A nanobody against a YkgJ family cysteine cluster protein

A site that mixes hydrocarbon with polar groups poses a double problem: a binder must fit its nonpolar surfaces closely while replacing the hydrogen bonds that its polar atoms would otherwise make with water. The target here, a bacterial YkgJ family cysteine cluster protein, presented such a site, with aliphatic, aromatic, amide and charged side chains spread over helices and loops. All structures and outcomes below were predicted by a structural model and, though plausible, have not been verified by experiment.

Target sequence: MNTFPCTVCGACCKSINGIKELQNFNKNGICVHLKEDNTCAIYDTRPMICKIDEIYQKYFSQYYKKNDFYNENIKICNELQKKFKLNKKFRIKLIKEI

Starting nanobody sequence: DVQLVESGGGLVQPGGSLRLSCAASGFTSSIKRMGWFRQAPGKEREFIGGINAVTGATYYAVSVKGRFTISRDNSKNTLYLQMNSLRPEDTAVYYCAASDWSIAVPPEQFSYWGQGTLVTVSS

Computed backbone of the complex, before any changes:
């Protein structure tokens, strides 16, 4: 899969406490650029720490096959969604190996 | 508000083994990622491997794969680095790092760092 299969659930943007690179965007753990529809107001100019596809290519391709990397992050996304009690429609299916 | 303290460094002969520990304290329940780094004198800090703190999956740099093993104990407050088949080029200060971030973290953008423990591999 060429890109991370984000379901635009907004959960990660509501969990930015303790993230130094996002400190200037942090209002009580919630990114100020998170819109009410869960999209990012600055999507094309996001900090590197928000760009999972670029992070994979630049830093993790020597450690993981791409789908394995995405699956580990999917598991974190799904657990975070459960913590926020988000609708199951946002859950992300694991990427099958083929 | 996470504190990391490394221990277990020391002098070891080539071919030897050493186990490093990283004790985490504070608000550790939010940690999503942990990793080990090393820095030899005069060199850039090198990411050597990490663990997904949610799933337990580990991953390693090519330079240490097959020789080093990362694990966590059942308390989830201590990270280990088992180093086997040590070589002189493994000589470095070893750092533990952690992040609360949901997405995988670029090296050097981890939020919490220990002060390091020195490993010297020499005859």
């Amino acid at each position: 899969m060429n890109t991370f299969p984000c379901t635009v659930c907004g959960a990660c943007c509501k969990s930015i406490n303790g993230i130094k690179e996002l400190q200037n965007f942090n209002k009580n753990g919630i990114c100020v650029h998170l819109k009410e529809d869960n999209t990012c107001a600055i999507y094309d100019t996001r900090p590197m720490i928000c760009k999972i596809d670029e992070i994979y290519q630049k830093y993790f391709s020597q450690y993981y096959k791409k789908n394995d990397f995405y699956n580990e992050n999917i598991k974190i996304c799904n657990e975070l969604q459960k913590k926020f009690k988000l609708n199951k429609k946002f859950r992300i299916k694991l990427i099958k190996e083929i | 508000d996470v504190q990391l303290v490394e221990s277990g460094g020391g002098l070891v002969q080539p071919g030897g083994s050493l186990r490093l520990s990283c004790a985490a304290s504070g608000f550790t329940s939010s940690i999503k990622r942990m990793g080990w780094f090393r820095q030899a004198p005069g060199k850039e800090r090198e990411f050597i491997g990490g663990i997904n703190a949610v799933t337990g999956a580990t991953y390693y740099a090519v330079s240490v794969k097959g020789r080093f093993t990362i694990s966590r104990d059942n308390s989830k407050n201590t990270l280990y680095l088992q180093m086997n088949s040590l070589r002189p080029e493994d000589t470095a200060v070893y750092y533990c790092a952690a992040s609360d971030w949901s997405i995988a973290v670029p090296p050097e953008q981890f939020s919490y760092w220990g002060q390091g423990t020195l490993v010297t591999v020499s005859s």

Numbering runs sequentially along each chain and follows no antibody scheme. In the starting design, the binder's CDR3 loop lay across the target's nonpolar side chains, while CDR2 met the helix bearing the target's Glu72 and Ile76. Each design was made from, and compared with, the best so far, called the current lead.

The first design changed the binder's Asn52 to Gln and Trp101 to Tyr, and predicted binding was weaker. In CDR2, glutamine lost the hydrogen bond to the target's Glu72. In CDR3, tyrosine still touched the target's Ile16, Ile19 and Ile49, but gave up Cys12, Leu22 and the hydrogen bond to the Ile49 backbone. The smaller ring probably filled this pocket less well, although either change could have been responsible. The starting design remained the current lead.

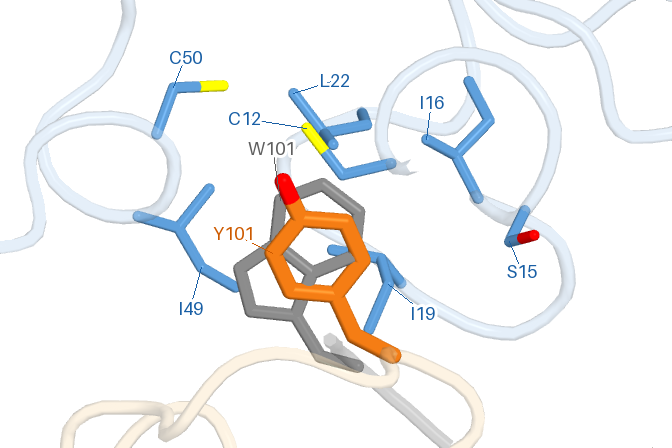
Trp101 to Tyr, with the old side chain in gray, the new one in orange and target residues, including Cys12, Ile16, Ile19, Leu22 and Ile49, in blue. Throughout, dashed lines are the polar contacts of just the one model drawn; the discussion ignores those that don't recur across predictions.

Changing Arg33 to Ser in CDR1 and Ala57 to Ser in CDR2 was predicted to strengthen binding. Arginine had hydrogen-bonded to the target's Asn73 and leaned on Ile76, whereas Ser33 made no lasting contact. Position 57 only grazed the target's Glu72 in either form. The binder's Ser102 now bonded to Asn73, and its Ile103 moved from the target's Cys50 and Ile52 to Tyr64 and Glu72, suggesting that removing the long arginine let CDR3 settle differently. Both changes were kept.

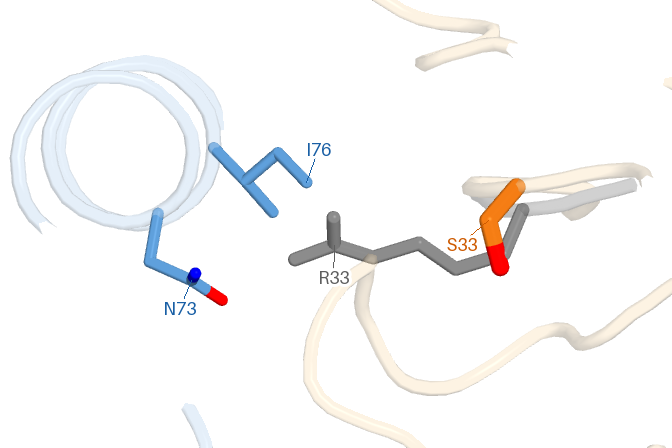
Arg33 to Ser, beside the target's Asn73 and Ile76.

With Pro106 changed to Leu and Ser111 to Gly, both in CDR3, the nanobody was predicted to bind far worse. Proline had rested on the target's Ile49, Ile55 and Tyr59, and serine had formed hydrogen bonds with its Gly18 and Lys20. The variant could not be placed reliably and was dropped. Both changes give a backbone more freedom, which may have cost the loop its shape.

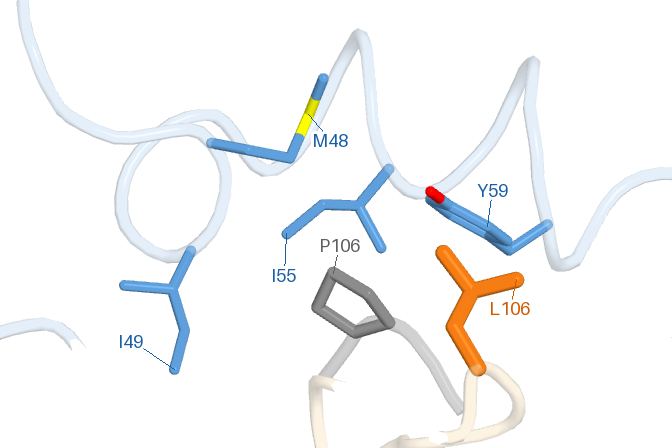
Pro106 to Leu, laid onto the earlier design's pose, with the target's Ile49, Ile55 and Tyr59.

The CDR3 pair Phe110 to Tyr and Ser111 to Asp was computed to be favorable. Neither ring at 110 held a steady contact with the target. Asp111 gave up serine's bond to the target's Gly18 but lay against Ile19 and bonded to the backbone of Lys20. A carboxylate is a good acceptor for backbone amides, which may explain the gain, though an indirect contribution from Tyr110 cannot be excluded. This design became the current lead.

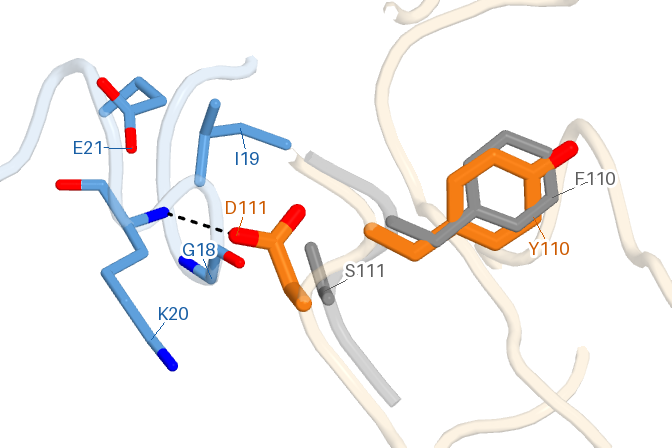
Ser111 to Asp and Phe110 to Tyr, with the target's Gly18, Ile19, Lys20 and Glu21.

Predicted binding was much weaker when Trp101 was changed to Phe and Ala104 to Arg. Of tryptophan's partners on the target, phenylalanine retained only Ile19 and Ile49, and it had no ring NH to donate to the Ile49 backbone. Arginine, also in CDR3, brought a charge to the target's nonpolar Ile52 and Phe69 and lost contact with Ile55. An underfilled pocket and a poorly solvated charge were both plausible costs, and neither change was kept.

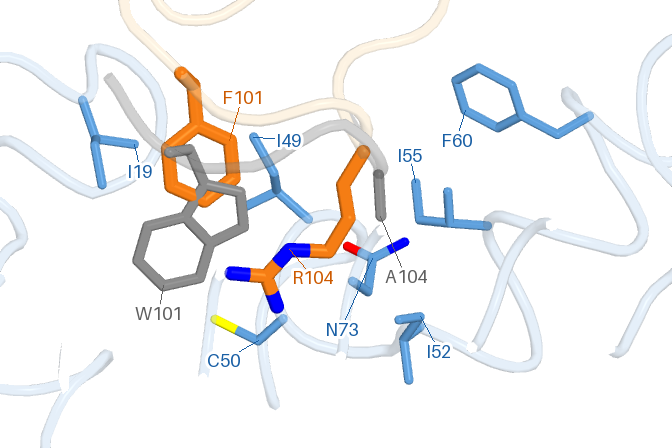
Ala104 to Arg and Trp101 to Phe, among the target's Ile19, Ile49, Ile52 and Ile55.

Changing Pro106 to Asn and Asp111 to Tyr was predicted to impair binding severely. No dependable pose emerged, and the current lead stood. The design had replaced a rigid nonpolar ring against the target's Ile55 and Tyr59 with a polar amide, and a small acid beside its Ile19 and Lys20 with a bulky aromatic. Either could have disturbed the fit.

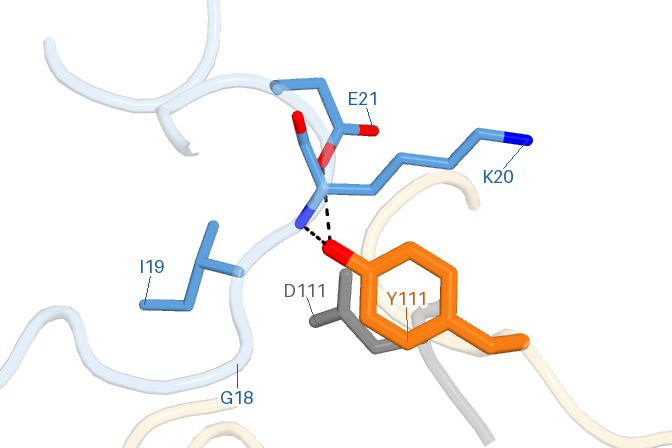
Asp111 to Tyr, near the target's Gly18, Ile19, Lys20 and Glu21.

A design changing Asn52 to Arg and Asp100 to Ser was predicted to bind worse and was set aside. Arginine hydrogen-bonded to the target's Asn73, abandoning asparagine's bond to Glu72 and its contact with Ile76, while the binder's Ser102 lost its own bond to Asn73. Position 100 in CDR3 merely brushed the target before and after, so the rearranged bonds around position 52 seemed the likelier cause.

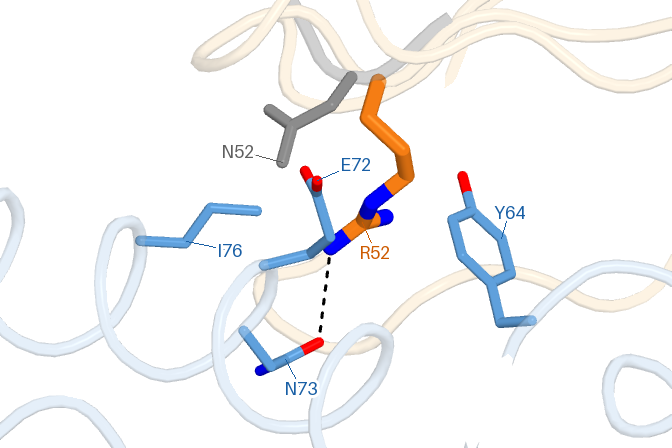
Asn52 to Arg, with the target's Glu72, Asn73 and Ile76.

Together, Ile103 to Phe and Pro106 to Asn were computed to be strongly unfavorable. Phenylalanine found nonpolar partners in the target's Ile52, Phe60 and Phe69, but Asn106 lost the target's Ile55 and scarcely reached its Tyr59. The nanobody shifted, and its Asn52 came away from the target's Glu72 and Ile76. The new aromatic contacts apparently could not offset these losses, and the design was not retained.

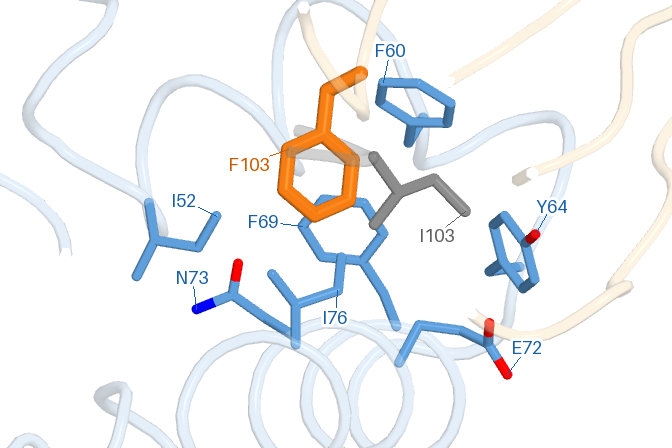
Ile103 to Phe, among the target's Ile52, Phe60, Phe69, Asn73 and Ile76.

Changing the binder's Tyr59 to Trp and Ala104 to Met was predicted to weaken binding greatly. This CDR2 tyrosine had sat against the target's aromatic Phe60, Tyr63 and Tyr64, and the alanine methyl against its Ile52, Ile55 and Phe69. Both replacements were larger, so crowding was possible, but the pose was too uncertain to show it. The current lead stayed.

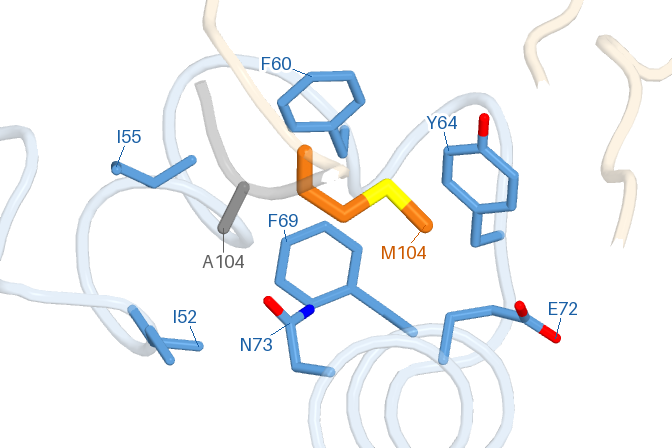
Ala104 to Met, with the target's Ile52, Ile55, Phe60 and Phe69.

Ser57 to Arg with Ser102 to Ile made predicted binding far weaker. In the current lead, these serines hydrogen-bonded to the target's Tyr64 and Asn73, respectively. Arginine found no stable partner, and isoleucine lay against the target's Ile76 and Leu80. The added nonpolar contact seemed a poor exchange for the lost hydroxyl bonds, and both serines were retained.

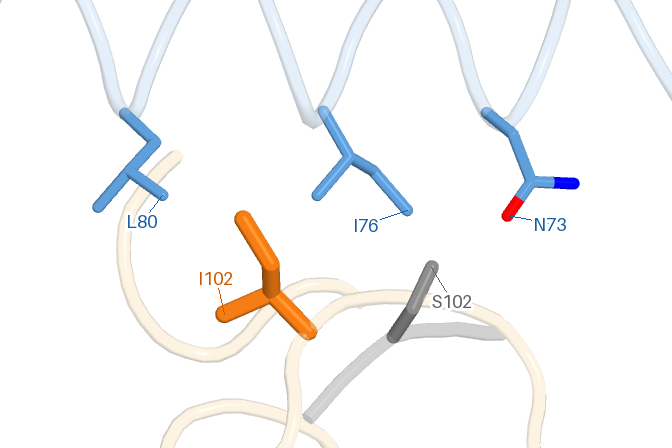
Ser102 to Ile, beside the target's Asn73, Ile76 and Leu80.

When Ser102 and Gln109 in CDR3 were each changed to Tyr, the design was predicted to bind much worse. Tyr109 kept glutamine's contact with the target's Glu21 and also reached its Ile49 and Tyr59. Tyr102, however, traded the bond to the target's Asn73 for contact with Ile76, and the binder's Ala104 left the target's Ile52 and Ile55. The large rings may have unseated the loop between them. Neither was carried forward.

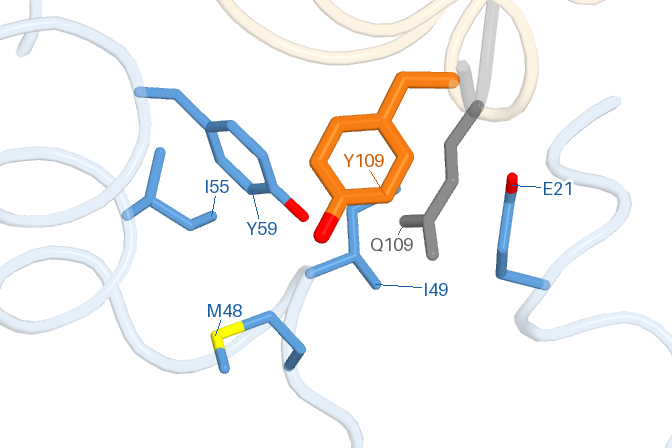
Gln109 to Tyr, with the target's Glu21, Ile49 and Tyr59.

Changing Pro106 to Met and Pro107 to Val was computed to be highly unfavorable. Both CDR3 prolines had pressed against the target's Tyr59, and without them no convincing pose was found. Because the replacements were nonpolar too, the result suggested that ring shape or backbone restraint mattered beyond simple hydrophobicity. The prolines stayed.

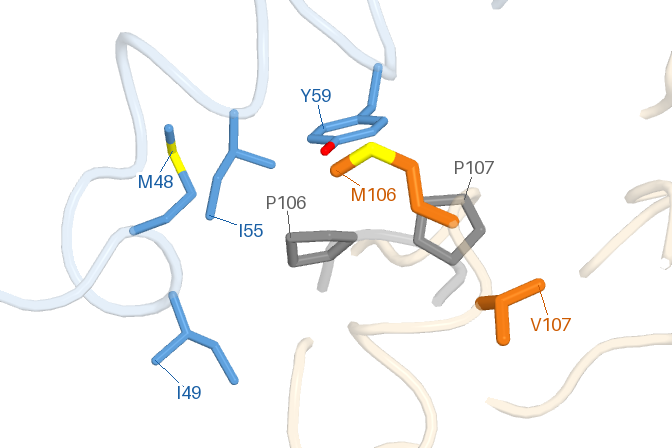
Pro106 to Met and Pro107 to Val, laid onto the earlier design's pose, with the target's Ile49, Ile55 and Tyr59.

Ser57 to Thr with Ile103 to Leu was predicted to improve binding. Threonine, which adds a methyl while keeping a hydroxyl, nestled against the target's Tyr64 and Glu72 and now hydrogen-bonded to Glu72. Leucine left isoleucine's partners, among them the target's Tyr64, Phe69 and Ile76, for Cys50 and Ile52. Nearby, the binder's Trp101 gained the target's Cys50, and its Ser102 now bonded to the target's Asn73 through the backbone. Modest differences in shape had probably refined the fit, though the two contributions could not be separated. This design became the current lead.

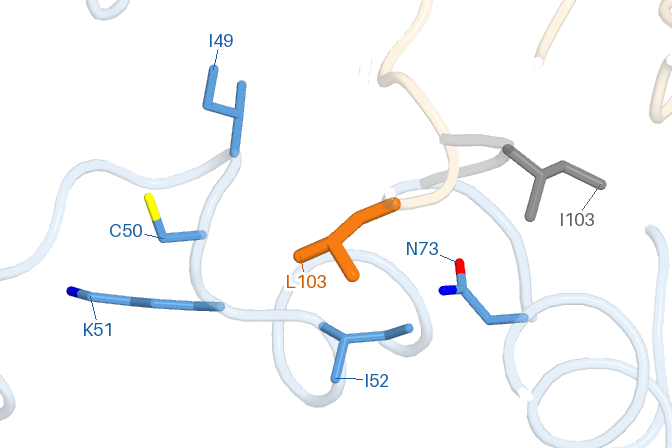
Ile103 to Leu, with the old binder laid onto the new pose, beside the target's Ile49, Cys50 and Ile52.

Predicted binding became far weaker on changing Asn52 to Ser and Thr57 to Ile. Both positions lost their hydrogen bonds to the target's Glu72. Serine was probably too short to reach, while isoleucine still touched the glutamate but had no hydroxyl to offer it. Covering a carboxylate while withdrawing its donors was a likely penalty, and the design was dropped.

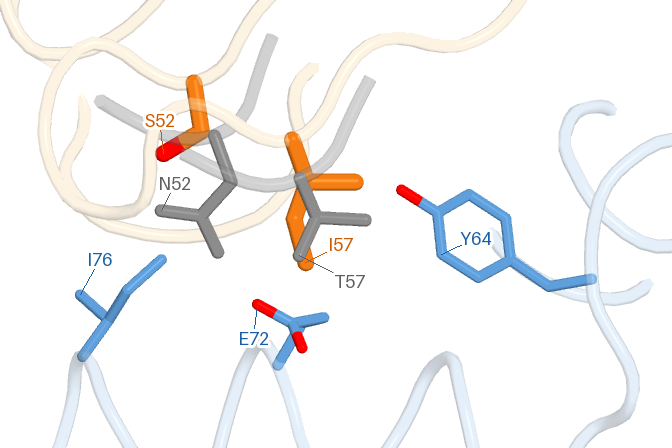
Thr57 to Ile and Asn52 to Ser, with the target's Tyr64, Glu72 and Ile76.

Changing the binder's Tyr59 to Leu and Gln109 to Ile was predicted to impair binding greatly. In the current lead, the tyrosine met the target's aromatic cluster and the glutamine touched its Ile49. The variant had no reliable placement, so its contacts could not explain the loss, and neither change was adopted.

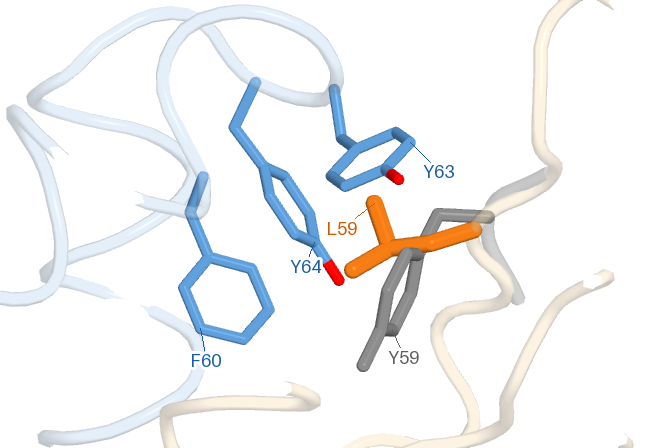
The binder's Tyr59 to Leu, laid onto the earlier design's pose, with the target's Phe60, Tyr63 and Tyr64.

Changing the binder's Tyr59 to Val and Asp100 to Glu left predicted binding about the same. Valine kept the target's Tyr63 and Tyr64 but lost Phe60, and glutamate, like aspartate, only skimmed the target's loop near Ile19. The binder's Leu103 gained the target's Tyr64 and Phe69, perhaps in compensation. A ring at binder position 59 thus appeared dispensable in this setting, but the current lead was not displaced.

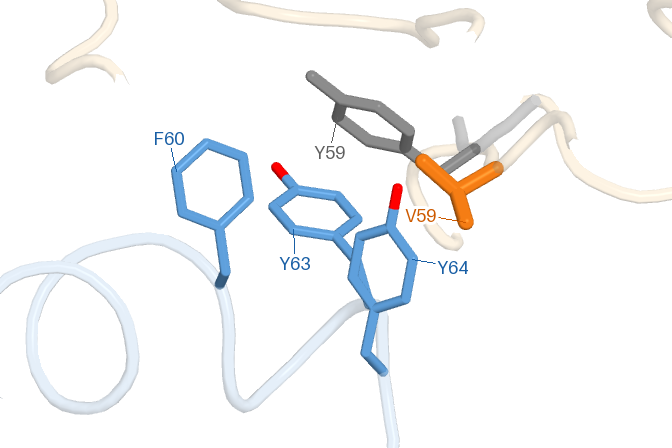
The binder's Tyr59 to Val, with the target's Phe60, Tyr63 and Tyr64.

The design changing Val54 to Ala in CDR2 and Val105 to Gln in CDR3 was predicted to bind far worse and was set aside. Val54 had covered the target's Ile76 and Glu79, whereas Val105 had hardly touched its Phe60. Lost nonpolar contact or an altered CDR3 shape might have been responsible, but with no trustworthy pose the cause remained open.

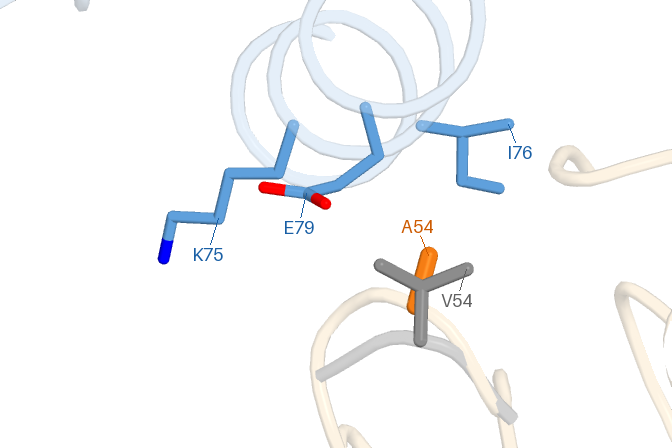
Val54 to Ala, laid onto the earlier design's pose, with the target's Lys75, Ile76 and Glu79.

Leu103 to Ser with Ala104 to Trp was predicted to weaken binding sharply. Serine gave up leucine's contacts with the target's Cys50 and Ile52. Tryptophan spread widely over the target, from Ile52 and Phe60 to Ile76, but the nanobody shifted and its Lys32 and Asn52 lost their hold on Ile76. The large ring probably made its contacts at the expense of others, and the changes were not kept.

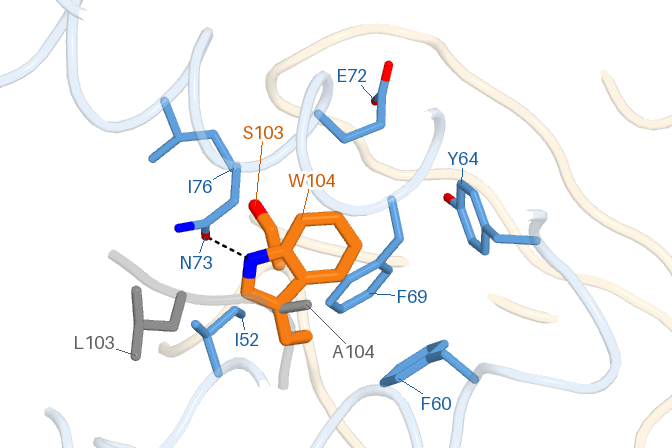
Ala104 to Trp and Leu103 to Ser, among the target's Ile52, Phe60, Phe69, Asn73 and Ile76.

The best design overall carried Arg33 to Ser, Ala57 to Thr (by way of Ser), Ile103 to Leu, Phe110 to Tyr and Ser111 to Asp. It was predicted to bind far better than the start, and its interface was modelled with confidence.

Final sequence: DVQLVESGGGLVQPGGSLRLSCAASGFTSSIKSMGWFRQAPGKEREFIGGINAVTGTTYYAVSVKGRFTISRDNSKNTLYLQMNSLRPEDTAVYYCAASDWSLAVPPEQYDYWGQGTLVTVSS

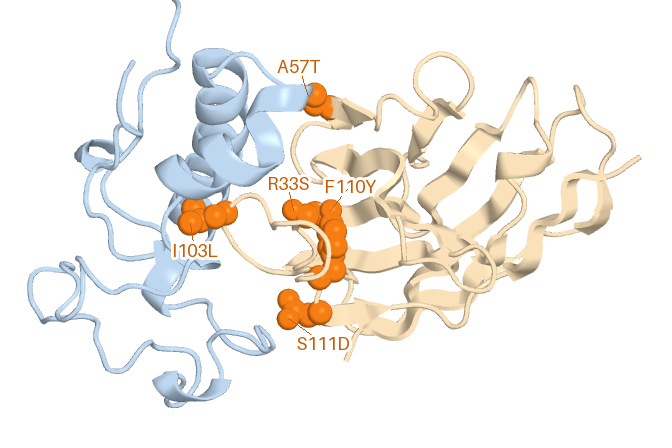
The whole final complex, with the target in pale blue, the binder in pale orange and the side chains that differ from the start as orange spheres.

Since the changes came in pairs, preferences at single positions remain inferences. In CDR3, the predictions favored Trp101 to fill the target's pocket around Ile16, Ile19 and Ile49 and bond to its backbone. They also favored a small Ser102 and Ala104 beside the target's Asn73, an aliphatic Leu103 against its Cys50 and Ile52, rigid Pro106 and Pro107 on its Tyr59, and Asp111 at the backbone of its Lys20. In CDR2, they favored the compact donors Asn52, Thr55 and Thr57 around the target's Glu72, with Val54 covering its Ile76. Serine appeared to suit binder position 33, and either tyrosine or valine served at binder position 59. The predictions disfavored designs that shrank Trp101, replaced Pro106, put bulky side chains at 102 or 104, or stripped hydrogen bonds from the target's Glu72, even when new contacts formed elsewhere.